Redesigning a nanobody against a D-Ala-D-Ala dipeptidase

The target was the D-Ala-D-Ala dipeptidase from Hymenobacter.

Target sequence: MAAEPSAFSITTSAAEYRRYLLGNAEGEMLDVAKLIPGLVLDLRFATAQTLLGRPLYARARALLRRPVAEALQRVQATLSGWGLGLCLYDAYHPYSLTTELMCPPDKLVDPPWSHLPHTRGCAVGVGLIELASQRPLPLPTDFHEYQPATHSGYGQLPAHVLFNRSMLLAAMKQQGFANYPGEWWHYAHQRWADFSPLDISFEELG

Starting nanobody, numbered sequentially rather than by an antibody scheme: EVQLVESGGGVVQPGGSLRLSCVASRITLEFSVMAWYRQTPGNQRDWLATIAPRGRTDYADSVKGRFTVSRDNAKNTVYLQMNSLRPEDTALYYCRDYLFDYWGQGTLVTVSS

Modelled complex:
């Protein structure tokens, strides 16, 4: 066995998910748009702005496990004290669709480990907005734009961009999120290993 | 750049003990499921042990009872305590971060009579 068994035990049935919740209420997948009023959503994978040039799913919702959603709510609250807020690009995506997001079509393999927390409802893609104007703050690249500046340690950027990336990191880290070093926007919550990957449609989750 | 660096390998007699360390830079191990693997020439890497963020451990049957994985989040370090070493434990030992899929470069353990 090459990997931890929980990484390959995927919940594919909404009935199985609902049974799990009877004893594990914190595993509930919450709609963060409802939980966090004022959260700006820009769910790019529901649009044609994907690697495939087409939407990956017909109707996107921003879903996260309860403790993760509540942590994100606290991030938003902290940022609001600075006149800032989150822009949410990505949250839960079903296990089977994650390969389409992260791999060329001709190389269908298991999703990269770095994206398994998304399939568990425990990761987000986020940027910053100014609350008053609702305009995005400058950050190193656009979401899912890949160049050297995409990496979270890249330092040859204007001072205000470096500050904005650091502010995002600090606010997220304070609430138990870790940044994926390959993507400045990509954060996984500390509870990610507590919940199984899901391959359940947005509609069936609630 | 992210690095996982293993250390603590060396030459030891059968029945001996070694403690391996895996220190991370530019990534926190606190939230990660960390794993230890080993590899002999011409073979795939074999999983040995896993430790979850909240402390749950799991072991391969070949090392259960002899090896113990632990973590020290203040030092951003994971350990593998290896006791009752056998010649067949001779291998290159790696740590792996499951959260973001980073690997160390390995540390060599030689158990010879």
């Amino acid at each position: 066995m090459a990997a931890e068994p929980s990484a390959f035990s995927i919940t594919t049935s909404a009935a199985e998910y609902r049974r799990y919740l009877l004893g594990n209420a914190e595993g509930e997948m919450l709609d963060v748009a409802k939980l966090i009023p004022g959260l700006v959503l820009d769910l790019r994978f529901a649009t044609a702005q994907t690697l495939l040039g087409r939407p990956l799913y017909a109707r996107a919702r921003a879903l996260l496990r309860r403790p993760v959603a509540e942590a994100l709510q606290r991030v938003q609250a902290t940022l609001s004290g600075w006149g800032l807020g989150l822009c949410l690009y990505d949250a839960y995506h079903p296990y089977s669709l994650t390969t389409e997001l992260m791999c060329p079509p001709d190389k269908l393999v298991d999703p990269p480990w770095s994206h398994l927390p998304h399939t568990r409802g425990c990761a987000v893609g986020v940027g910053l907005i100014e609350l008053a104007s609702q305009r995005p703050l400058p950050l190193p690249t656009d979401f899912h734009e890949y160049q050297p500046a995409t990496h979270s340690g890249y330092g040859q950027l204007p001072a205000h961009v470096l500050f904005n990336r650091s502010m995002l990191l600090a606010a997220m880290k304070q609430q138990g999120f870790a940044n994926y070093p390959g993507e400045w926007w990509h954060y996984a919550h500390q509870r990610w290993a507590d919940f199984s990957p899901l391959d359940i449609s947005f509609e069936e989750l609630g | 750049e992210v690095q996982l660096v293993e250390s603590g390998g060396g030459v030891v007699q059968p029945g001996g003990s070694l403690r391996l360390s895996c220190v991370a830079s530019r990534i926190t191990l606190e939230f990660s499921v960390m794993a230890w693997y080993r590899q002999t020439p011409g073979n795939q890497r074999d999983w040995l042990a896993t430790i979850a963020p909240r402390g749950r451990t799991d072991y391969a049957d070949s090392v259960k009872g002899r090896f113990t994985v632990s973590r020290d989040n203040a030092k951003n370090t994971v350990y593998l305590q290896m006791n009752s070493l056998r010649p067949e434990d001779t291998a290159l030992y790696y740590c792996r971060d499951y959260l973001f899929d980073y690997w160390g470069q390995g540390t060599l353990v030689t158990v010879s009579s």

All structures and changes in binding described here were predicted by computer, not measured.

The first trial changed the binder's Asp58 to Gly in CDR2 and Leu99 to Ile in CDR3. Asp58 had no consistent partner, while Leu99 rested against the target's Trp192. Predicted binding was far weaker, with no reliable pose. Isoleucine branches close to the backbone and may have fitted that ring poorly, though glycine could also have loosened CDR2.

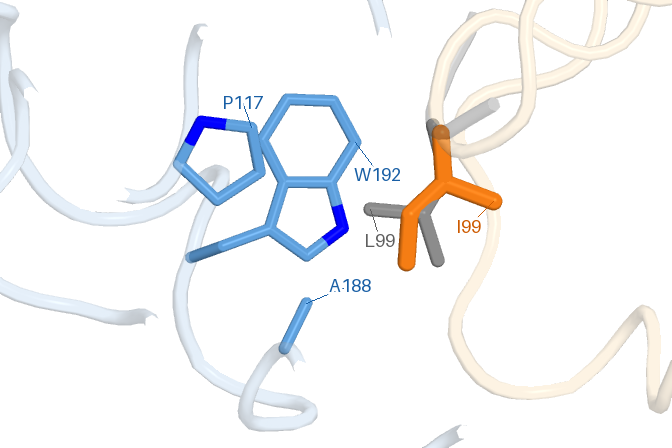
Leu99 to Ile is overlaid on the earlier pose, with the old side chain gray, the new one orange, and target Pro117, Ala188 and Trp192 blue. Throughout, dashed lines are the polar contacts of just the one model drawn; the text follows the consensus of the predictions, so the two can differ.

The second trial changed Leu99 to Ile, Phe100 to Met and Asp101 to Ile, all in CDR3. On the target, Leu99 touched Trp192, Asp101 touched Trp113, and Phe100 covered Ala178 through Pro181 plus Ala188. The variant ranked far lower and could not be placed confidently. Losing a flat ring from that broad patch was one plausible cause.

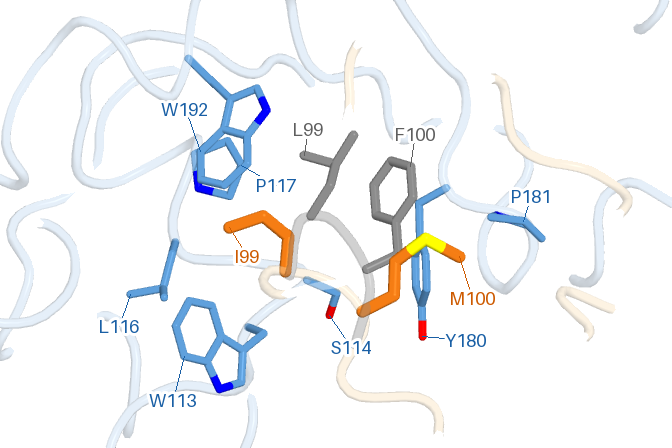
Phe100 to Met and Leu99 to Ile are overlaid near target Tyr180, Pro181 and Trp192.

Next came Arg54 to Lys in CDR2, with Phe100 to Gln. Arg54 formed a salt bridge with target Asp194, despite the like charge of target Arg191 nearby, and Phe100 lay against target Tyr180 and its neighbors. The modelled interaction got much weaker, leaving the pose uncertain. Polar glutamine probably suited the patch poorly, and the shorter lysine may have kept the charge without the bridge.

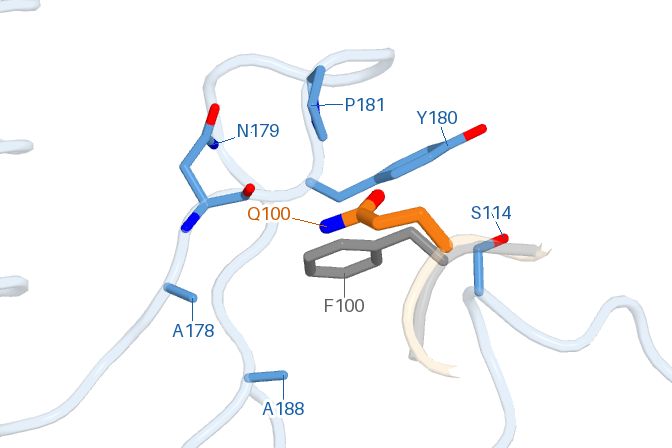
Phe100 to Gln is overlaid beside target Ala178 through Pro181.

The fourth trial combined Thr50 to Arg in CDR2, Arg54 to Leu, and Tyr98 to Val in CDR3. Thr50 had no stable contact, Arg54 paired with target Asp194, and Tyr98 leaned on target Trp113. This ranked far below the start. No dependable pose emerged, perhaps because a salt bridge and an aromatic contact were removed together.

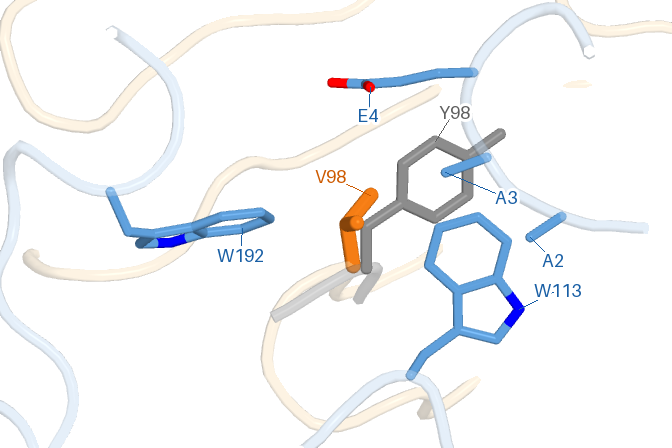
Tyr98 to Val is shown with target Glu4, Trp113 and Trp192.

The fifth trial changed Asp58 to Tyr and, in CDR3, Arg96 to Gly. Asp58 lacked a regular partner, and Arg96 only grazed target Trp113. Predicted binding was much weaker and the pose unresolved. Those sparse contacts did not explain the drop, although glycine might have destabilized the base of CDR3.

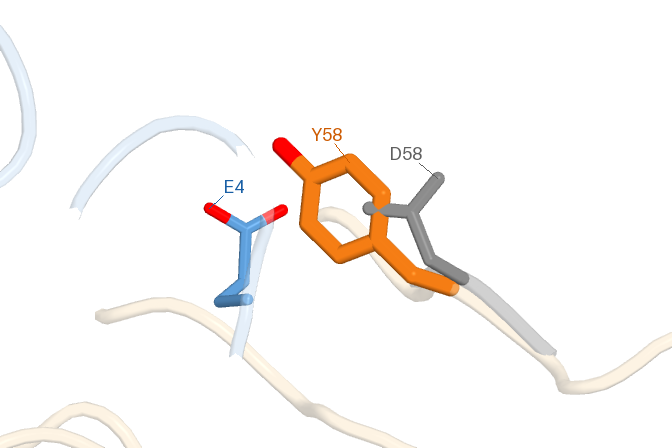
Asp58 to Tyr is overlaid near target Glu4.

Ser32 to Ile in CDR1 was then paired with Asp58 to Lys. Ser32 just brushed target Trp192, and Asp58 had no steady partner. The pair ranked far lower, without a trustworthy pose. Added bulk or reversed charge could have mattered, but the contacts again offered little explanation.

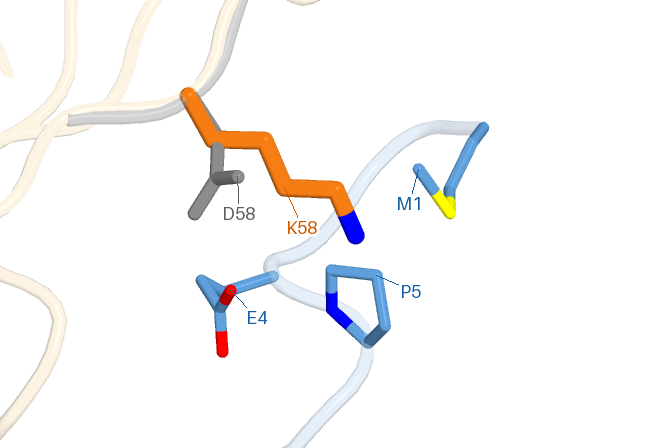
Asp58 to Lys is overlaid near target Met1, Glu4 and Pro5.

The seventh trial changed Phe31 to Gln in CDR1, Pro53 to Ser in CDR2, and Phe100 to Leu. Phe31 lay against target Gly176, Phe177, Ala178 and Gln190 and made a backbone hydrogen bond to target Trp192. Pro53 skimmed target Ala193, and Phe100 covered the patch around target Tyr180. The modelled interaction became far weaker, with no clear placement. Removing both rings likely cost substantial packing.

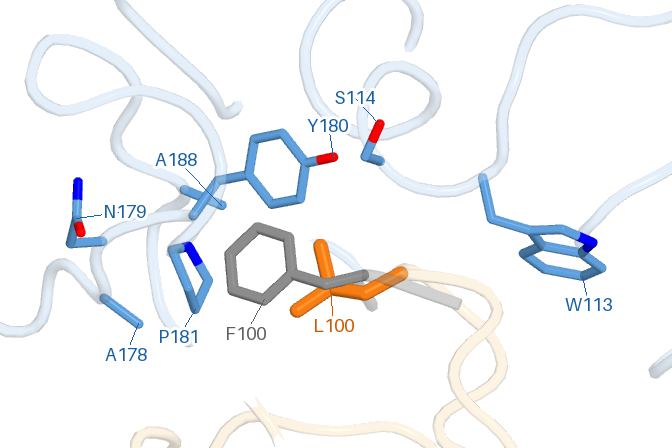
Phe100 to Leu is overlaid beside target Ala178 through Pro181.

The eighth trial changed Phe31 to Asp and Ser32 to Ile, altering both the ring against target Phe177 and the light contact with target Trp192. It ranked far below the start and gave no convincing pose. A charged aspartate was probably a poor substitute for a ring packed into the interface.

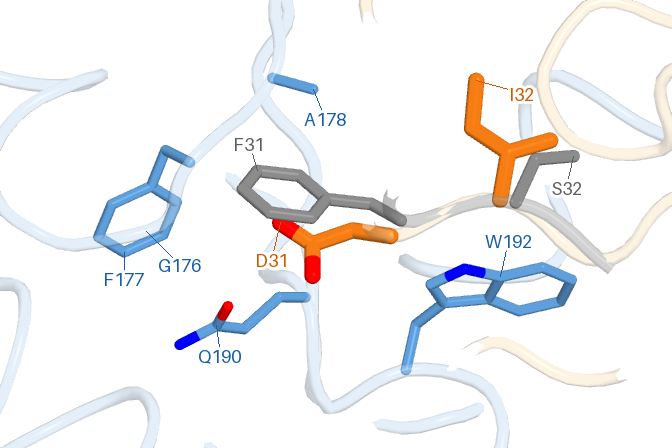
Phe31 to Asp and Ser32 to Ile are overlaid near target Phe177, Gln190 and Trp192.

The ninth trial changed Ser32 to Asp and Val33 to Ile in CDR1. Val33 pressed on target Trp192, which Ser32 hardly reached. Predicted binding was stronger, making this the best design so far. Ile33 touched both Trp192 and Ala193 on the target, while Asp32 stayed marginal. Phe31 lost target Gly176 and Ala178, and Phe100 lost target Ala188. Isoleucine's extra carbon may have outweighed those losses, though neither replacement was tested alone.

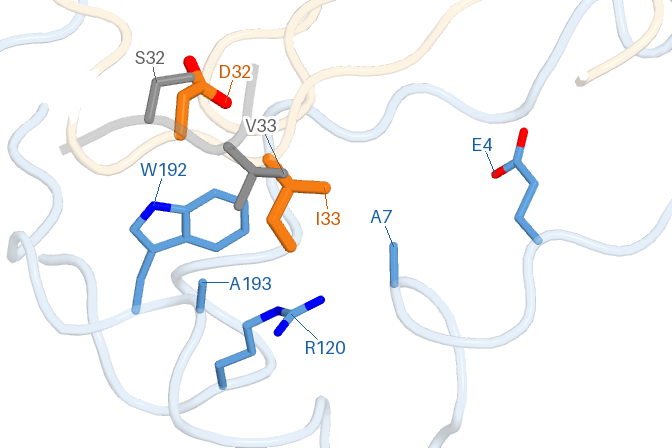
Val33 to Ile and Ser32 to Asp are shown with target Arg120, Trp192 and Ala193.

From that design, the tenth trial changed Asp32 to Phe and Pro53 to Leu. Asp32 grazed target Trp192, and Pro53 now sat against target Ala193. The variant ranked far lower and had no reliable pose. Larger side chains may have crowded this helix, or CDR2 may have needed proline's rigidity.

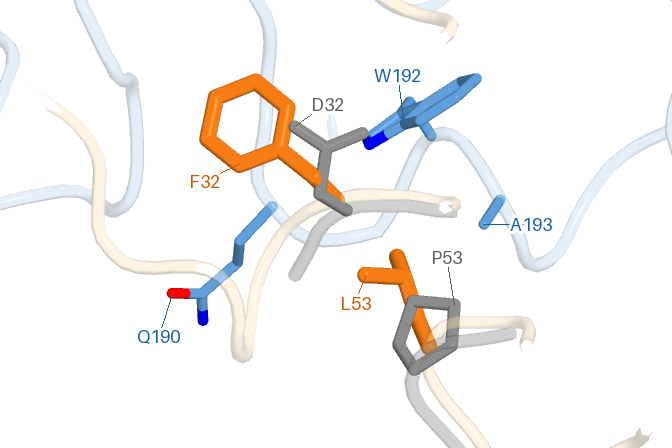
Pro53 to Leu and Asp32 to Phe are overlaid near target Gln190, Trp192 and Ala193.

The next trial combined Ile33 to Leu, Tyr98 to Phe and Phe100 to Leu. On the target, Ile33 touched Trp192 and Ala193, and Phe100 covered Ala178 through Pro181. Tyr98 now hydrogen bonded to target Glu4 and touched target Ala7 and Trp113. Predicted binding was far weaker, and placement was uncertain. The new residues were all hydrophobic, so altered shape or the missing hydroxyl likely mattered.

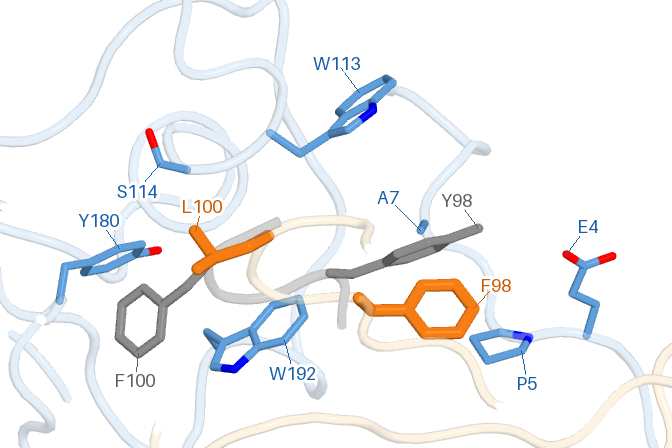
Tyr98 to Phe and Phe100 to Leu are shown with target Glu4, Trp113 and Tyr180.

The twelfth trial changed Thr50 to Val and Phe100 to Trp. Thr50 by then hydrogen bonded to target Ser6, while Phe100 lay on target Ala178 through Pro181. The modelled interaction got stronger, and both replacements were carried forward. Val50 nestled against target Phe8 and Trp113. Trp100 kept the old patch and added target His186 and Ala188, although framework Trp47 lost target Ala3. A nonpolar side chain beside aromatic rings and a wider ring on the patch could each have helped.

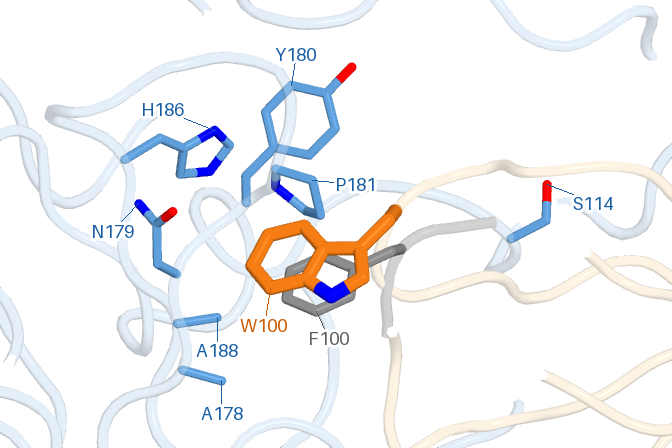
Phe100 to Trp is shown with target Ala178 through Pro181, His186 and Ala188.

Arg54 to Gly and Arg56 to Lys followed, both in CDR2. Arg54 bridged to target Asp194, and Arg56 lay along target Glu4 and Phe8. This ranked lower than the best design so far. Neither new residue held a consistent contact, suggesting that the loop had lost some of its grip.

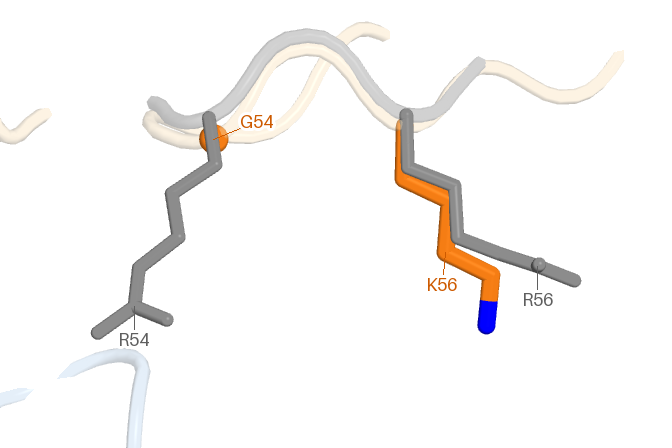
Arg56 to Lys and Arg54 to Gly are shown with the old binder laid onto the new pose and no target residue close enough to draw.

The fourteenth trial changed Ala52 to Leu in CDR2 and returned Trp100 to Phe. Ala52 touched target Phe8, while Trp100 spanned the target patch out to His186 and Ala188. Predicted binding was weaker. Leu52 merely brushed target Ala7, and Phe100 no longer reached His186 or Ala188. That fitted a preference for the larger ring, though leucine may also have been too bulky beside Phe8.

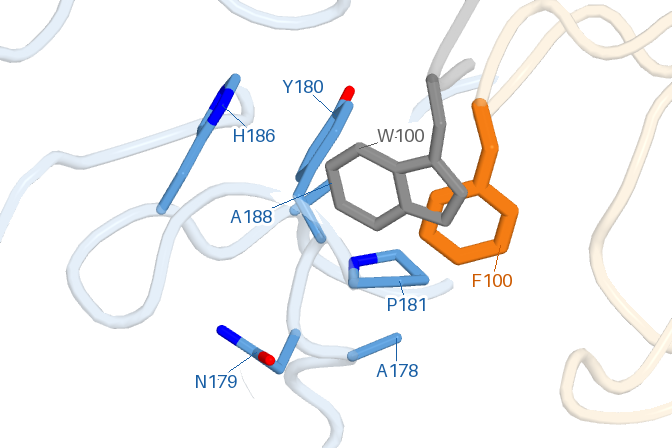
Trp100 to Phe is shown with target Tyr180, His186 and Ala188.

The fifteenth trial changed Arg56 to Ile, Leu99 to Met and Asp101 to Leu. Arg56 touched target Glu4 and Phe8, Leu99 touched target Pro117 and Trp192, and Asp101 no longer had a steady partner. The variant ranked higher and became the best design so far. On the target, Ile56 retained Phe8, Met99 reached Ala188 alongside Trp192, and Leu101 gained His115. Flexible methionine and added nonpolar surface plausibly improved the fit, but their contributions could not be separated.

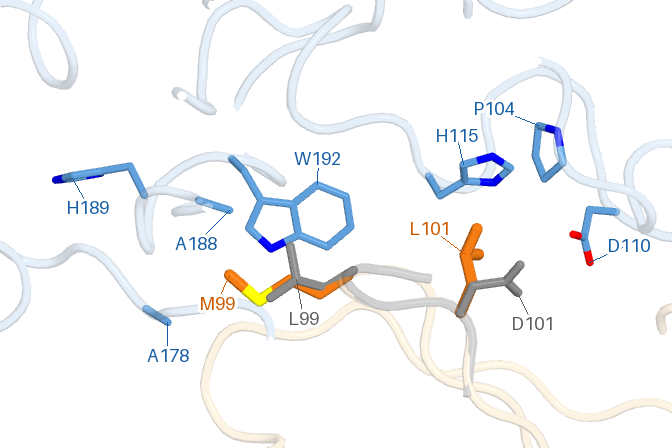
Leu99 to Met and Asp101 to Leu are shown with target His115, Ala188 and Trp192.

The sixteenth trial changed Val50 to Ile and Arg54 to Phe. Val50 sat against target Phe8 and Trp113, and Arg54 still paired with target Asp194. The modelled interaction got far weaker, with no dependable pose. Losing the salt bridge was a likely cause, and crowding at position 50 was also possible.

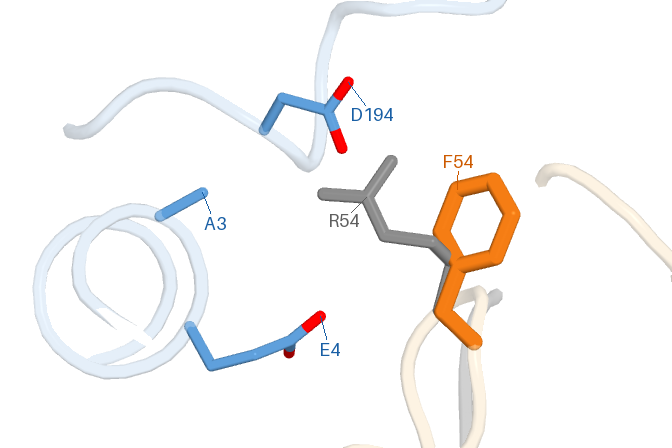
Arg54 to Phe is overlaid near target Ala3, Glu4 and Asp194.

The overall best came from the fifteenth trial and ranked far higher than the start, with a confidently predicted interface. It carried Ser32 to Asp, Val33 to Ile, Thr50 to Val, Arg56 to Ile, Leu99 to Met, Phe100 to Trp and Asp101 to Leu.

Final sequence: EVQLVESGGGVVQPGGSLRLSCVASRITLEFDIMAWYRQTPGNQRDWLAVIAPRGITDYADSVKGRFTVSRDNAKNTVYLQMNSLRPEDTALYYCRDYMWLYWGQGTLVTVSS

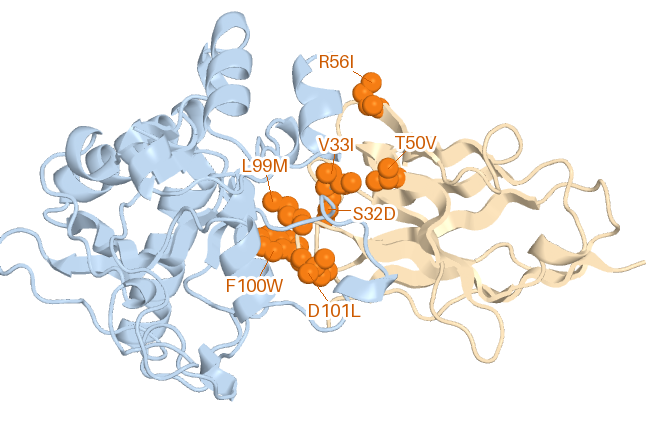
The final complex shows the target in pale blue, the binder in pale orange, and side chains changed from the start as orange spheres.

Because replacements always came in groups, preferences at single positions remained inferences. The predictions favored a broad aromatic ring at binder position 100, against target Ala178 through Tyr180, His186 and Ala188. They also favored well-fitted nonpolar side chains around the target's rings: Ile33 and Met99 on Trp192, Val50, Ala52 and Ile56 on Phe8, and Leu101 on His115. The binder's aromatic Phe31 and Tyr98 stayed, against target Gln190 and Trp113 respectively. In the final model, Arg54 bridged to target Asp194 and Arg96 to target Asp106 and Asp110, an acidic pair that also hydrogen bonded with framework Trp103 and Tyr37.

The predictions disfavored every variant that replaced the binder's Phe31, Pro53, Arg54, Asp58, Arg96 or Tyr98, removed the ring at 100, or put a bulky hydrophobic residue at 32 or 52 or isoleucine at 99. They favored extending nonpolar packing while keeping the aromatic contacts and salt bridges.